# Designing a minibinder against a CBM21 domain

An exposed β-strand poses a double chemical problem: its backbone needs hydrogen-bond partners, while the side chains flanking it mix greasy patches with charges. Here that surface belongs to a CBM21 domain-containing protein from Onchocercidae.

Target: MSGQQKMISVYVRYSTDNWRTNIEAAGRYKNSVENGAIDKFTFIISLPIDFPIGATCEFCIRYVVKGTIYWDNNYGANYIIRAVENIPGEMKFKMNLTSKSFKPSDNAYKISQNYEECKNFASSRSAKP

Starting 73-residue binder: EELNVSKFTPEQIELARKNGIDPSNFVLVQFEMDAKRLSDPKGKYRLNAENGEGKVSPEELVEQLIRLAKLQQ

The two are predicted to dock like this:
């Protein structure tokens, strides 16, 4: 009677203090594209309203697939969200997206969204990805 | 690239206030991440549609805010 459907749980783990502390929040599946080859997930990171312009939030993604943990850590650099000022008094956030750019000839590009390639990061001695 | 800032829903606001959290002290940054499905090449792993349809529940969001507020102390 067990094991009818296998589920993927996803989490963002993020820090604004160079990993002295971190917060983990659950993400949600959105949809799949390219005939199921790519899954899209949404996440929410909460920041203080007084988060300074120029400050960064660093994060990685933890995927749990059938009890196995996989990390997407952007090739070891993690992902970075930076607060920037768009218009007077209005703050916006930008993320470095170079890890998502397609470069067919760059195998060192280790697809960071690849569950298998993220696996070894989970054994980090810093206890943070 | 530029990320969306999400607004609190009325349910999130009410629950946050019940827990002593002022939602106006926080900004919610929403983004998407793609994952290449190498671990499910022919449907070995199926995504649960119910698990993937909703936004983060109000309870989950408030728990996140409580943890963040504690870190600021």
């Amino acid at each position: 009677m067990s094991g009818q459907q296998k589920m993927i749980s996803v989490y963002v783990r993020y820090s604004t203090d160079n990993w002295r502390t971190n917060i983990e929040a659950a993400g949600r599946y959105k949809n799949s594209v390219e005939n199921g080859a790519i899954d899209k997930f949404t996440f929410i990171i909460s920041l203080p309203i007084d988060f300074p312009i120029g400050a960064t939030c660093e994060f990685c993604i933890r995927y749990v697939v059938k009890g196995t943990i996989y990390w997407d850590n952007n090739y070891g650099a993690n992902y970075i969200i930076r607060a920037v000022e768009n218009i007077p008094g209005e703050m916006k956030f930008k993320m470095n997206l170079t890890s998502k750019s397609f470069k067919p000839s760059d195998n060192a590009y280790k697809i960071s969204q690849n569950y298998e390639e993220c696996k070894n990061f989970a054994s980090s001695r810093s206890a943070k990805p | 690239e530029e990320l969306n800032v999400s607004k609190f829903t009325p349910e999130q606001i009410e629950l946050a206030r019940k827990n002593g959290i002022d939602p106006s002290n926080f900004v919610l940054v929403q983004f998407e991440m793609d994952a290449k499905r190498l671990s499910d090449p022919k449907g070995k792993y199926r995504l649960n549609a119910e698990n993937g349809e909703g936004k983060v529940s109000p309870e989950e969001l408030v728990e996140q805010l409580i943890r963040l507020a504690k870190l600021q102390q």

All structures and outcomes are computed, each effect coming from a comparison of predicted interfaces rather than a measurement.

The binder pairs its strand with target residues 39–47, flanked by loops and a helix. Each trial mutates the baseline, the best binder so far, which stays unless explicitly replaced. Mutations come in groups, so individual causes are inferences.

## Trial 1: E1V, L3F, N25F

Versus the baseline, this variant is predicted to be the weaker binder. All three loop positions keep their backbone hydrogen bonds, but valine loses target L97. Phenylalanine at 3 meets the same hydrophobic residues as leucine, and its bulk may explain why the binder moves.

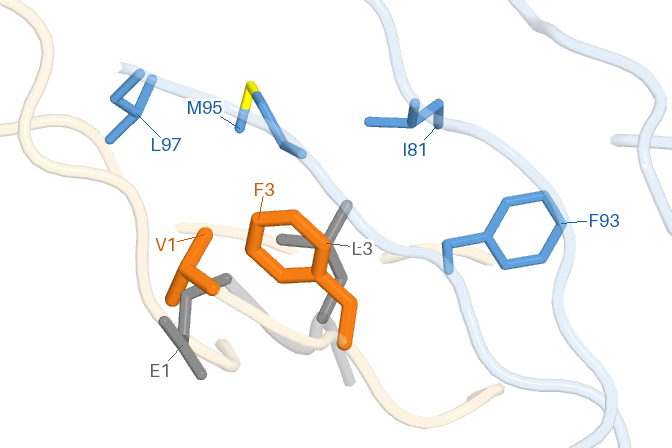
L3F and E1V near target I81, F93, M95 and L97, with old side chains gray, new ones orange and target residues blue. Here and below, any dashes link polar atoms that lie close in one sampled model; some don't hold up in repeat predictions, and the text doesn't count them.

## Trial 2: V29F, Q64E, L71P

Should the binder carry these mutations, its predicted affinity falls sharply. The larger strand residue at 29 reaches target L47 and I81, but the helix suffers. Glutamate loses the hydrogen bonds to target Y14 and S46, and proline, a poor helix former, abandons target T21 and I23.

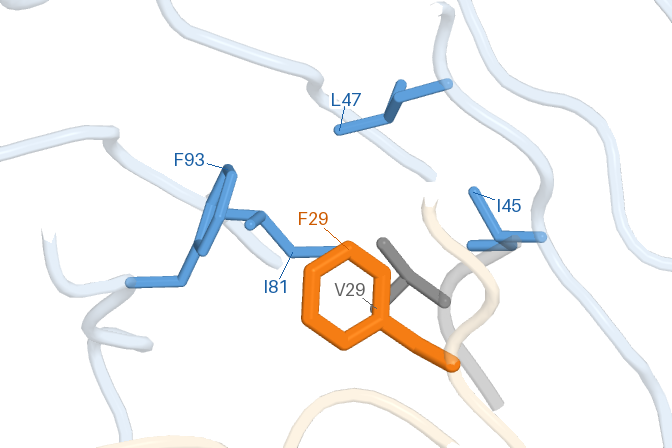
V29F beside target I45, L47, I81 and F93.

## Trial 3: L3F, F31Q, L38M

Once these changes are made, the modelled grip is much looser. Binder F31 lies against target F43, I45, F59 and I81; glutamine keeps only F43 of these, probably being too polar for the patch. Position 3 adds target K94, while 38 still finds no steady partner.

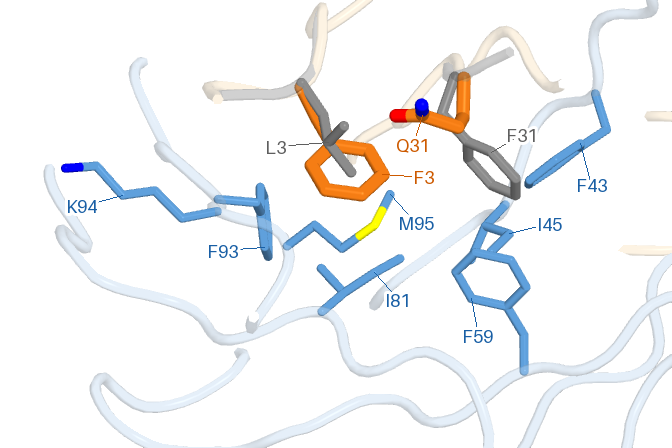
F31Q and L3F near target F43, I45, F59 and F93.

## Trial 4: F31L, M33H, G54F

Against the baseline, this variant probably binds more weakly in the model. Leucine preserves the contacts at 31, and loop residue 54 only grazes the target. Histidine is the likelier culprit, trading methionine's contacts with target F59 and Y79 for a hydrogen bond to target D72.

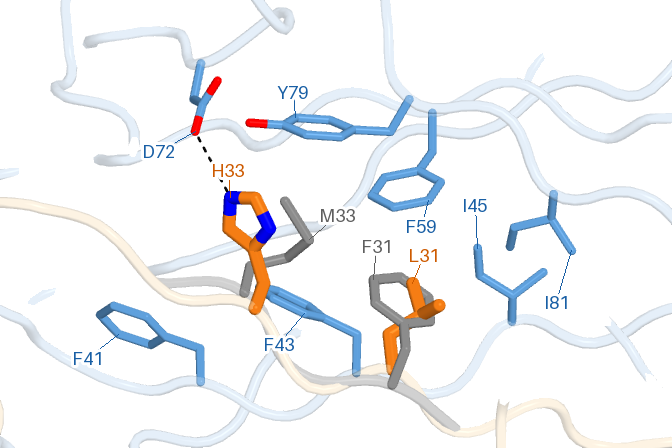
M33H and F31L among target F43, F59, D72 and Y79.

## Trial 5: V5H, N48T, L61F

With these mutations, predicted affinity drops steeply. Histidine leaves target F93 for E90 and M91, threonine loses target M7, and helix position 61 loses its marginal contact. Weakened anchoring by both loops may explain the displaced binder.

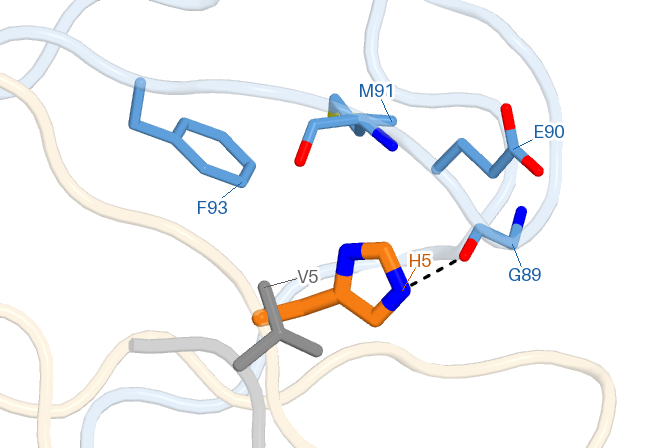
V5H near target E90, M91 and F93.

## Trial 6: E1N, K36Y, L38M

So mutated, the binder is expected to hold about as tightly as the baseline. Asparagine keeps the backbone bond to target M95 but loses L97. Tyrosine and methionine pick up target I38 and Y70, without net benefit, and the mutations are not kept.

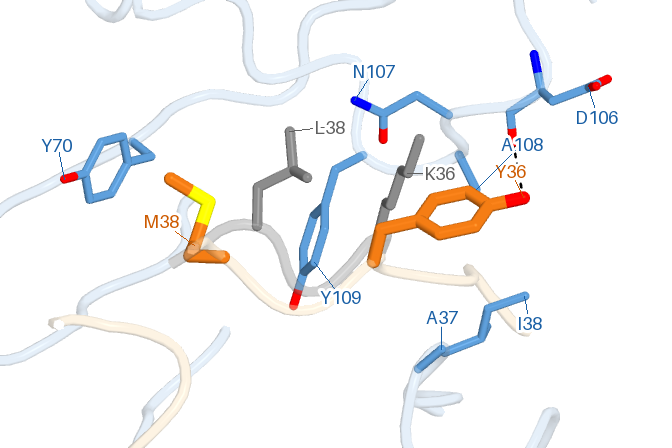
K36Y and L38M near target I38 and Y70.

## Trial 7: Q30A, M33L, N48L

This variant is predicted to be a far weaker binder than the baseline. Alanine nearly loses target I44, and leucine at 48 leaves target M7. At 33, branched leucine misses target I61 and Y79, suggesting that methionine's flexible reach matters.

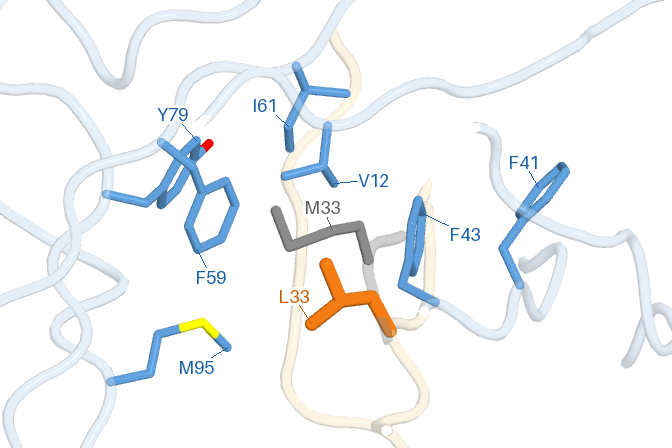
M33L among target F43, F59, I61 and Y79.

## Trial 8: F31L, Y45L, Q72R

Should the binder take these mutations, its computed affinity holds steady, and the baseline stays. Leucine at 31 retains target F43 and F59, while loop residue 45 swaps target K6, V65 and K66 for Y63. Arginine adds a salt bridge to target D50, possibly offsetting lost packing.

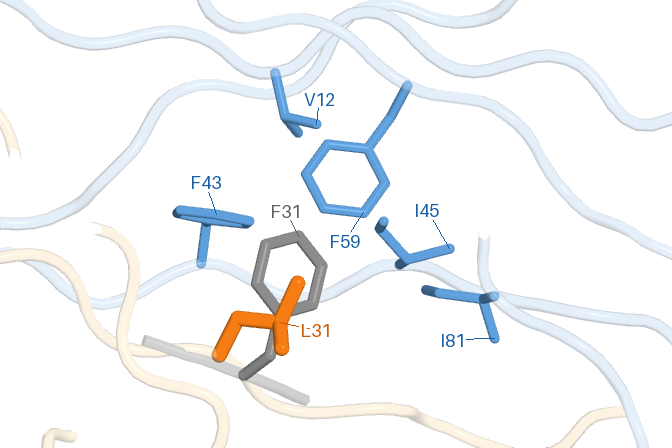
F31L beside target F43, I45, F59 and I81.

## Trial 9: V29I, A35I, K36E

Once these changes are made, the modelled grip tightens. Isoleucine at 29 keeps valine's contacts. At 35 it extends alanine's contacts with target F41 and Y63 to V10 and P104, plausibly filling spare room with a good strand former. Glutamate meets target K103, a better charge match than lysine offers. This becomes the baseline.

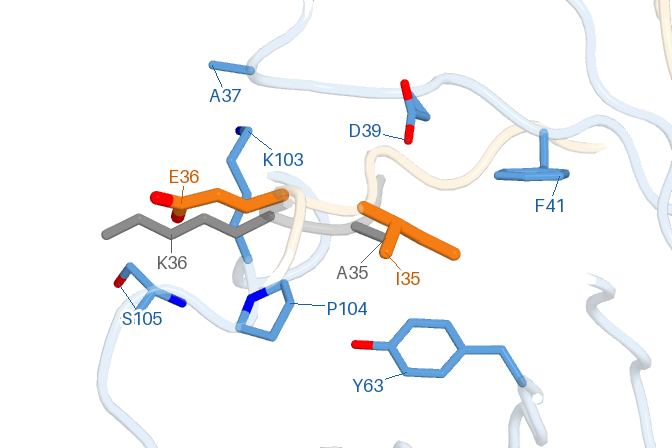
A35I and K36E near target F41, Y63, K103 and P104.

## Trial 10: F26I, E36L, K44W

Versus the new baseline, this variant is predicted to bind far more weakly. Position 26 remains peripheral, and tryptophan gains target I8 and V65. Leucine exchanges target K103 for A37; that loss, or the tryptophan's bulk, may unsettle the complex.

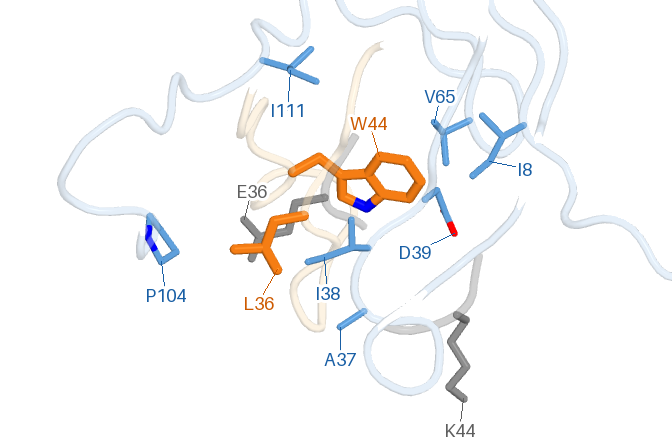
E36L and K44W near target I8, A37 and V65.

## Trial 11: L28N, Q30L, E50Q

With these mutations, expected affinity falls. Asparagine hydrogen-bonds to target S46 but offers target I44 less hydrophobic surface, and leucine keeps the partners of position 30. Loop residue 50 loses its backbone bond to target R28, which may contribute.

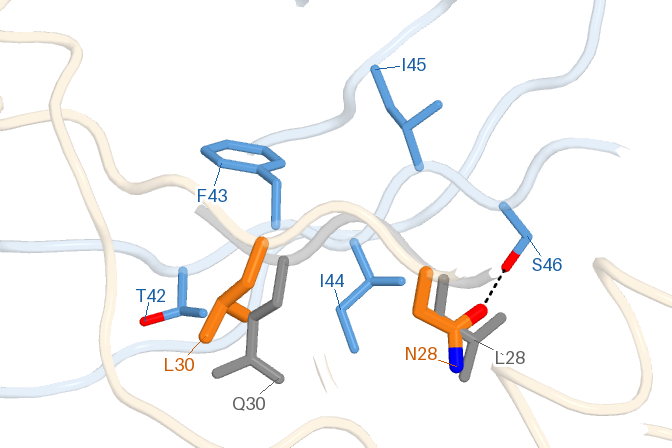
L28N and Q30L beside target T42, I44 and S46.

## Trial 12: F26Y, Q30K, E32R

After these changes, the predicted grip loosens. Positions 26 and 30 keep their neighbours, but arginine replaces a salt bridge to target K30 with like charge near target K30 and K40. Repulsion is the natural reading, particularly as binder D34 also loses its salt bridge.

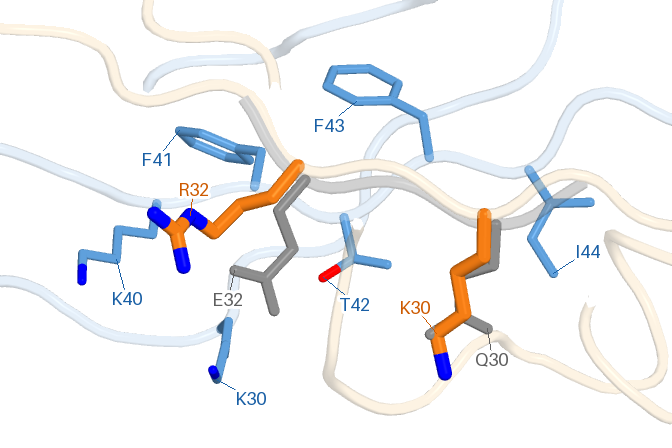
E32R and Q30K near target K30, K40 and T42.

## Trial 13: D34T, Q64F, L68F

Relative to the baseline, this variant is a much weaker binder in the model. Threonine gives up the salt bridge to target K40. On the helix, phenylalanine cannot make glutamine's side-chain hydrogen bonds, and position 68 moves from target S46 and L47 to I23.

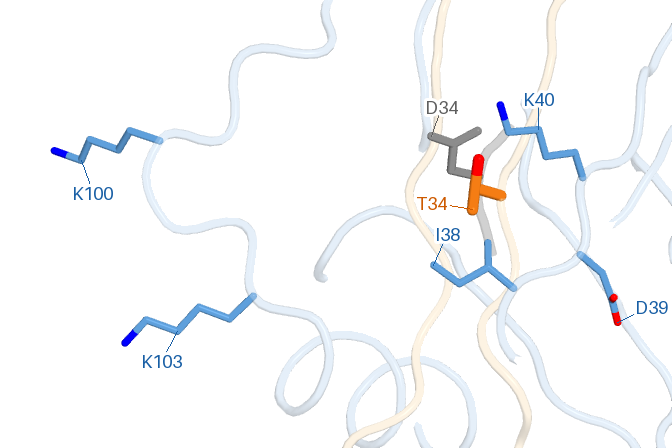
D34T near target I38, D39 and K40.

## Trial 14: L47N, Q64F, R67M

Should the binder carry these mutations, predicted affinity falls a long way. Asparagine at 47 loses target I8 and D39, and methionine loses arginine's bond to the target E24 backbone. Phenylalanine nestles against target Y14, I23, A25 and S46, but packing apparently cannot replace glutamine's hydrogen bonds.

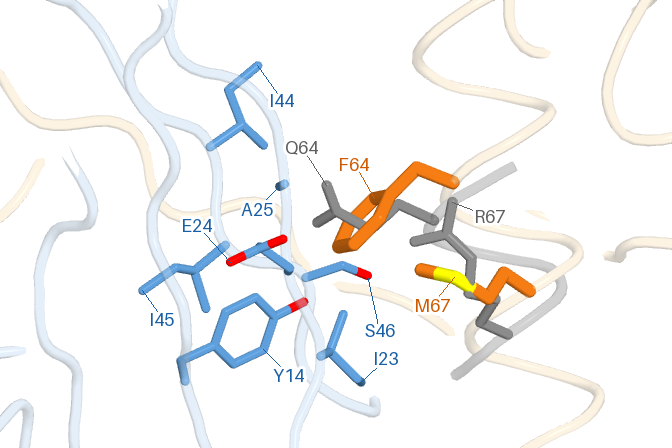
Q64F and R67M near target Y14, I23, E24 and S46.

## Trial 15: I35K, K44N, R67K

Once these are made, the computed grip is looser. Lysine at 35 loses target V10 and P104 and brings charge to an aromatic patch, a likely penalty. Position 44 stays unengaged, while 67 trades its bond to target E24 for contact with I23.

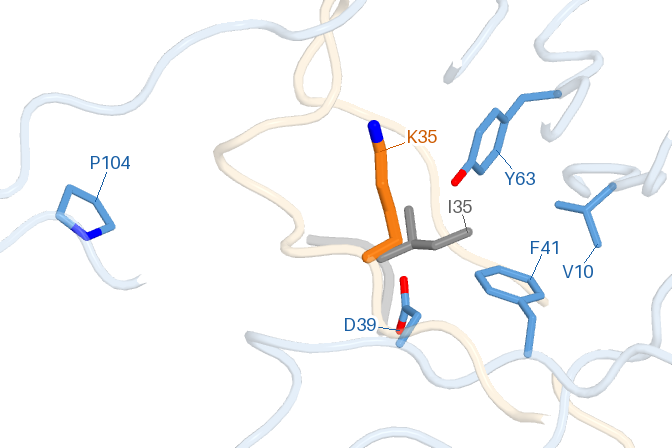
I35K among target V10, F41, Y63 and P104.

## Trial 16: E1Q, R46P, G52Q

Versus the baseline, this variant is predicted to be the stronger binder. Position 1 keeps its backbone bond to target M95. Proline retains the bond to target I8, adds M7 and may stiffen the loop, while 52 gains a backbone hydrogen bond with target R28. This becomes the baseline.

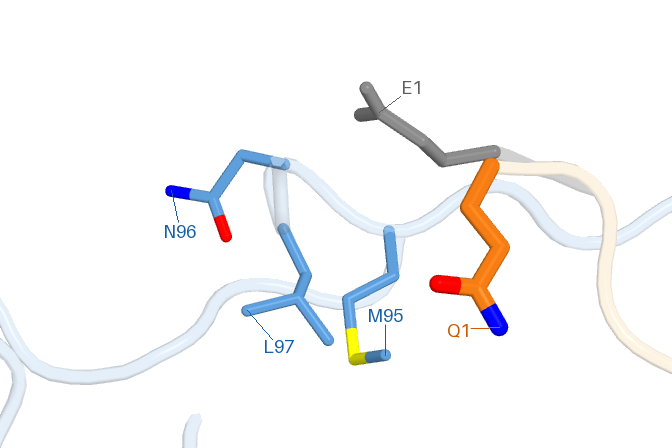
E1Q beside target M95, N96 and L97.

## Trial 17: I35A, N48L, N51D

With these mutations, modelled affinity drops sharply. Alanine loses target F41 and F43. Leucine forfeits asparagine's hydrogen bonds to target I8 and S9, and aspartate loses those to target V10, G27 and Y29. Neither side chain donates hydrogen bonds, which probably helps undo the loop's attachment.

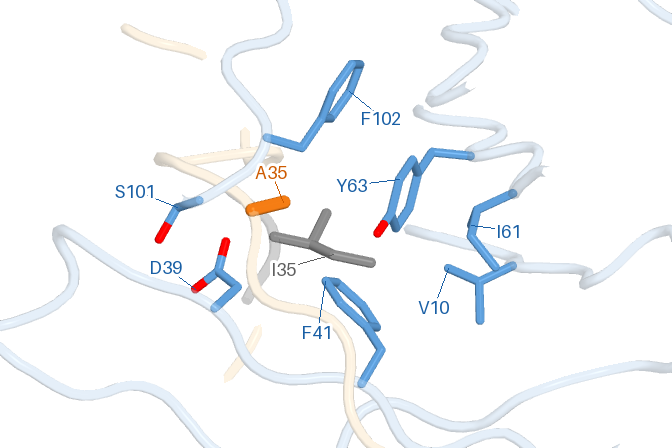
I35A among target F41, Y63 and F102.

## What this target wants

The best design comes from trial 16 and carries E1Q, V29I, A35I, K36E, R46P and G52Q. Its interface is confidently modelled, and it is predicted to bind far better than the start.

Final binder: QELNVSKFTPEQIELARKNGIDPSNFVLIQFEMDIERLSDPKGKYPLNAENQEGKVSPEELVEQLIRLAKLQQ

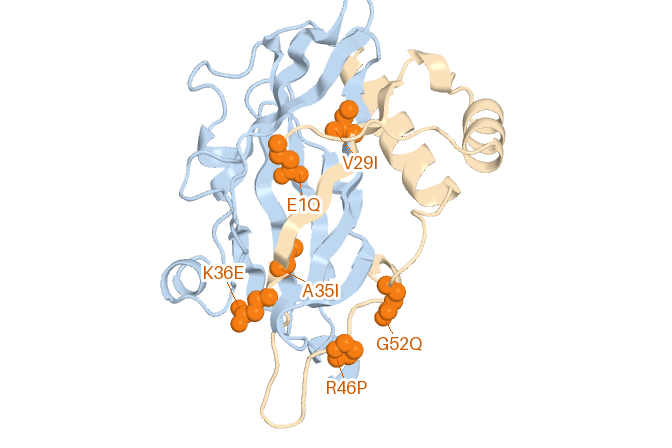
The final complex, target pale blue and binder pale orange, with side chains changed from the start as orange spheres.

The predictions favor a backbone-paired binder strand with hydrophobic side chains at 29, 31, 33 and 35. Phenylalanine suits 31, though leucine can be tolerated; methionine suits 33 and isoleucine 35. Acidic residues at binder positions 32, 34 and 36 complement target K30, K40 and K103.

Around that strand, they favor binder L3 and V5 against target F93, P46 beside target M7, and hydrogen-bonding amides at binder positions 48, 51 and 64. Every variant replacing N48 or Q64 fares far worse, though always alongside other mutations. The predictions argue against polar or charged side chains on the strand's hydrophobic face, positive charge at 32, and trading hydrogen bonds for bulk on the helix.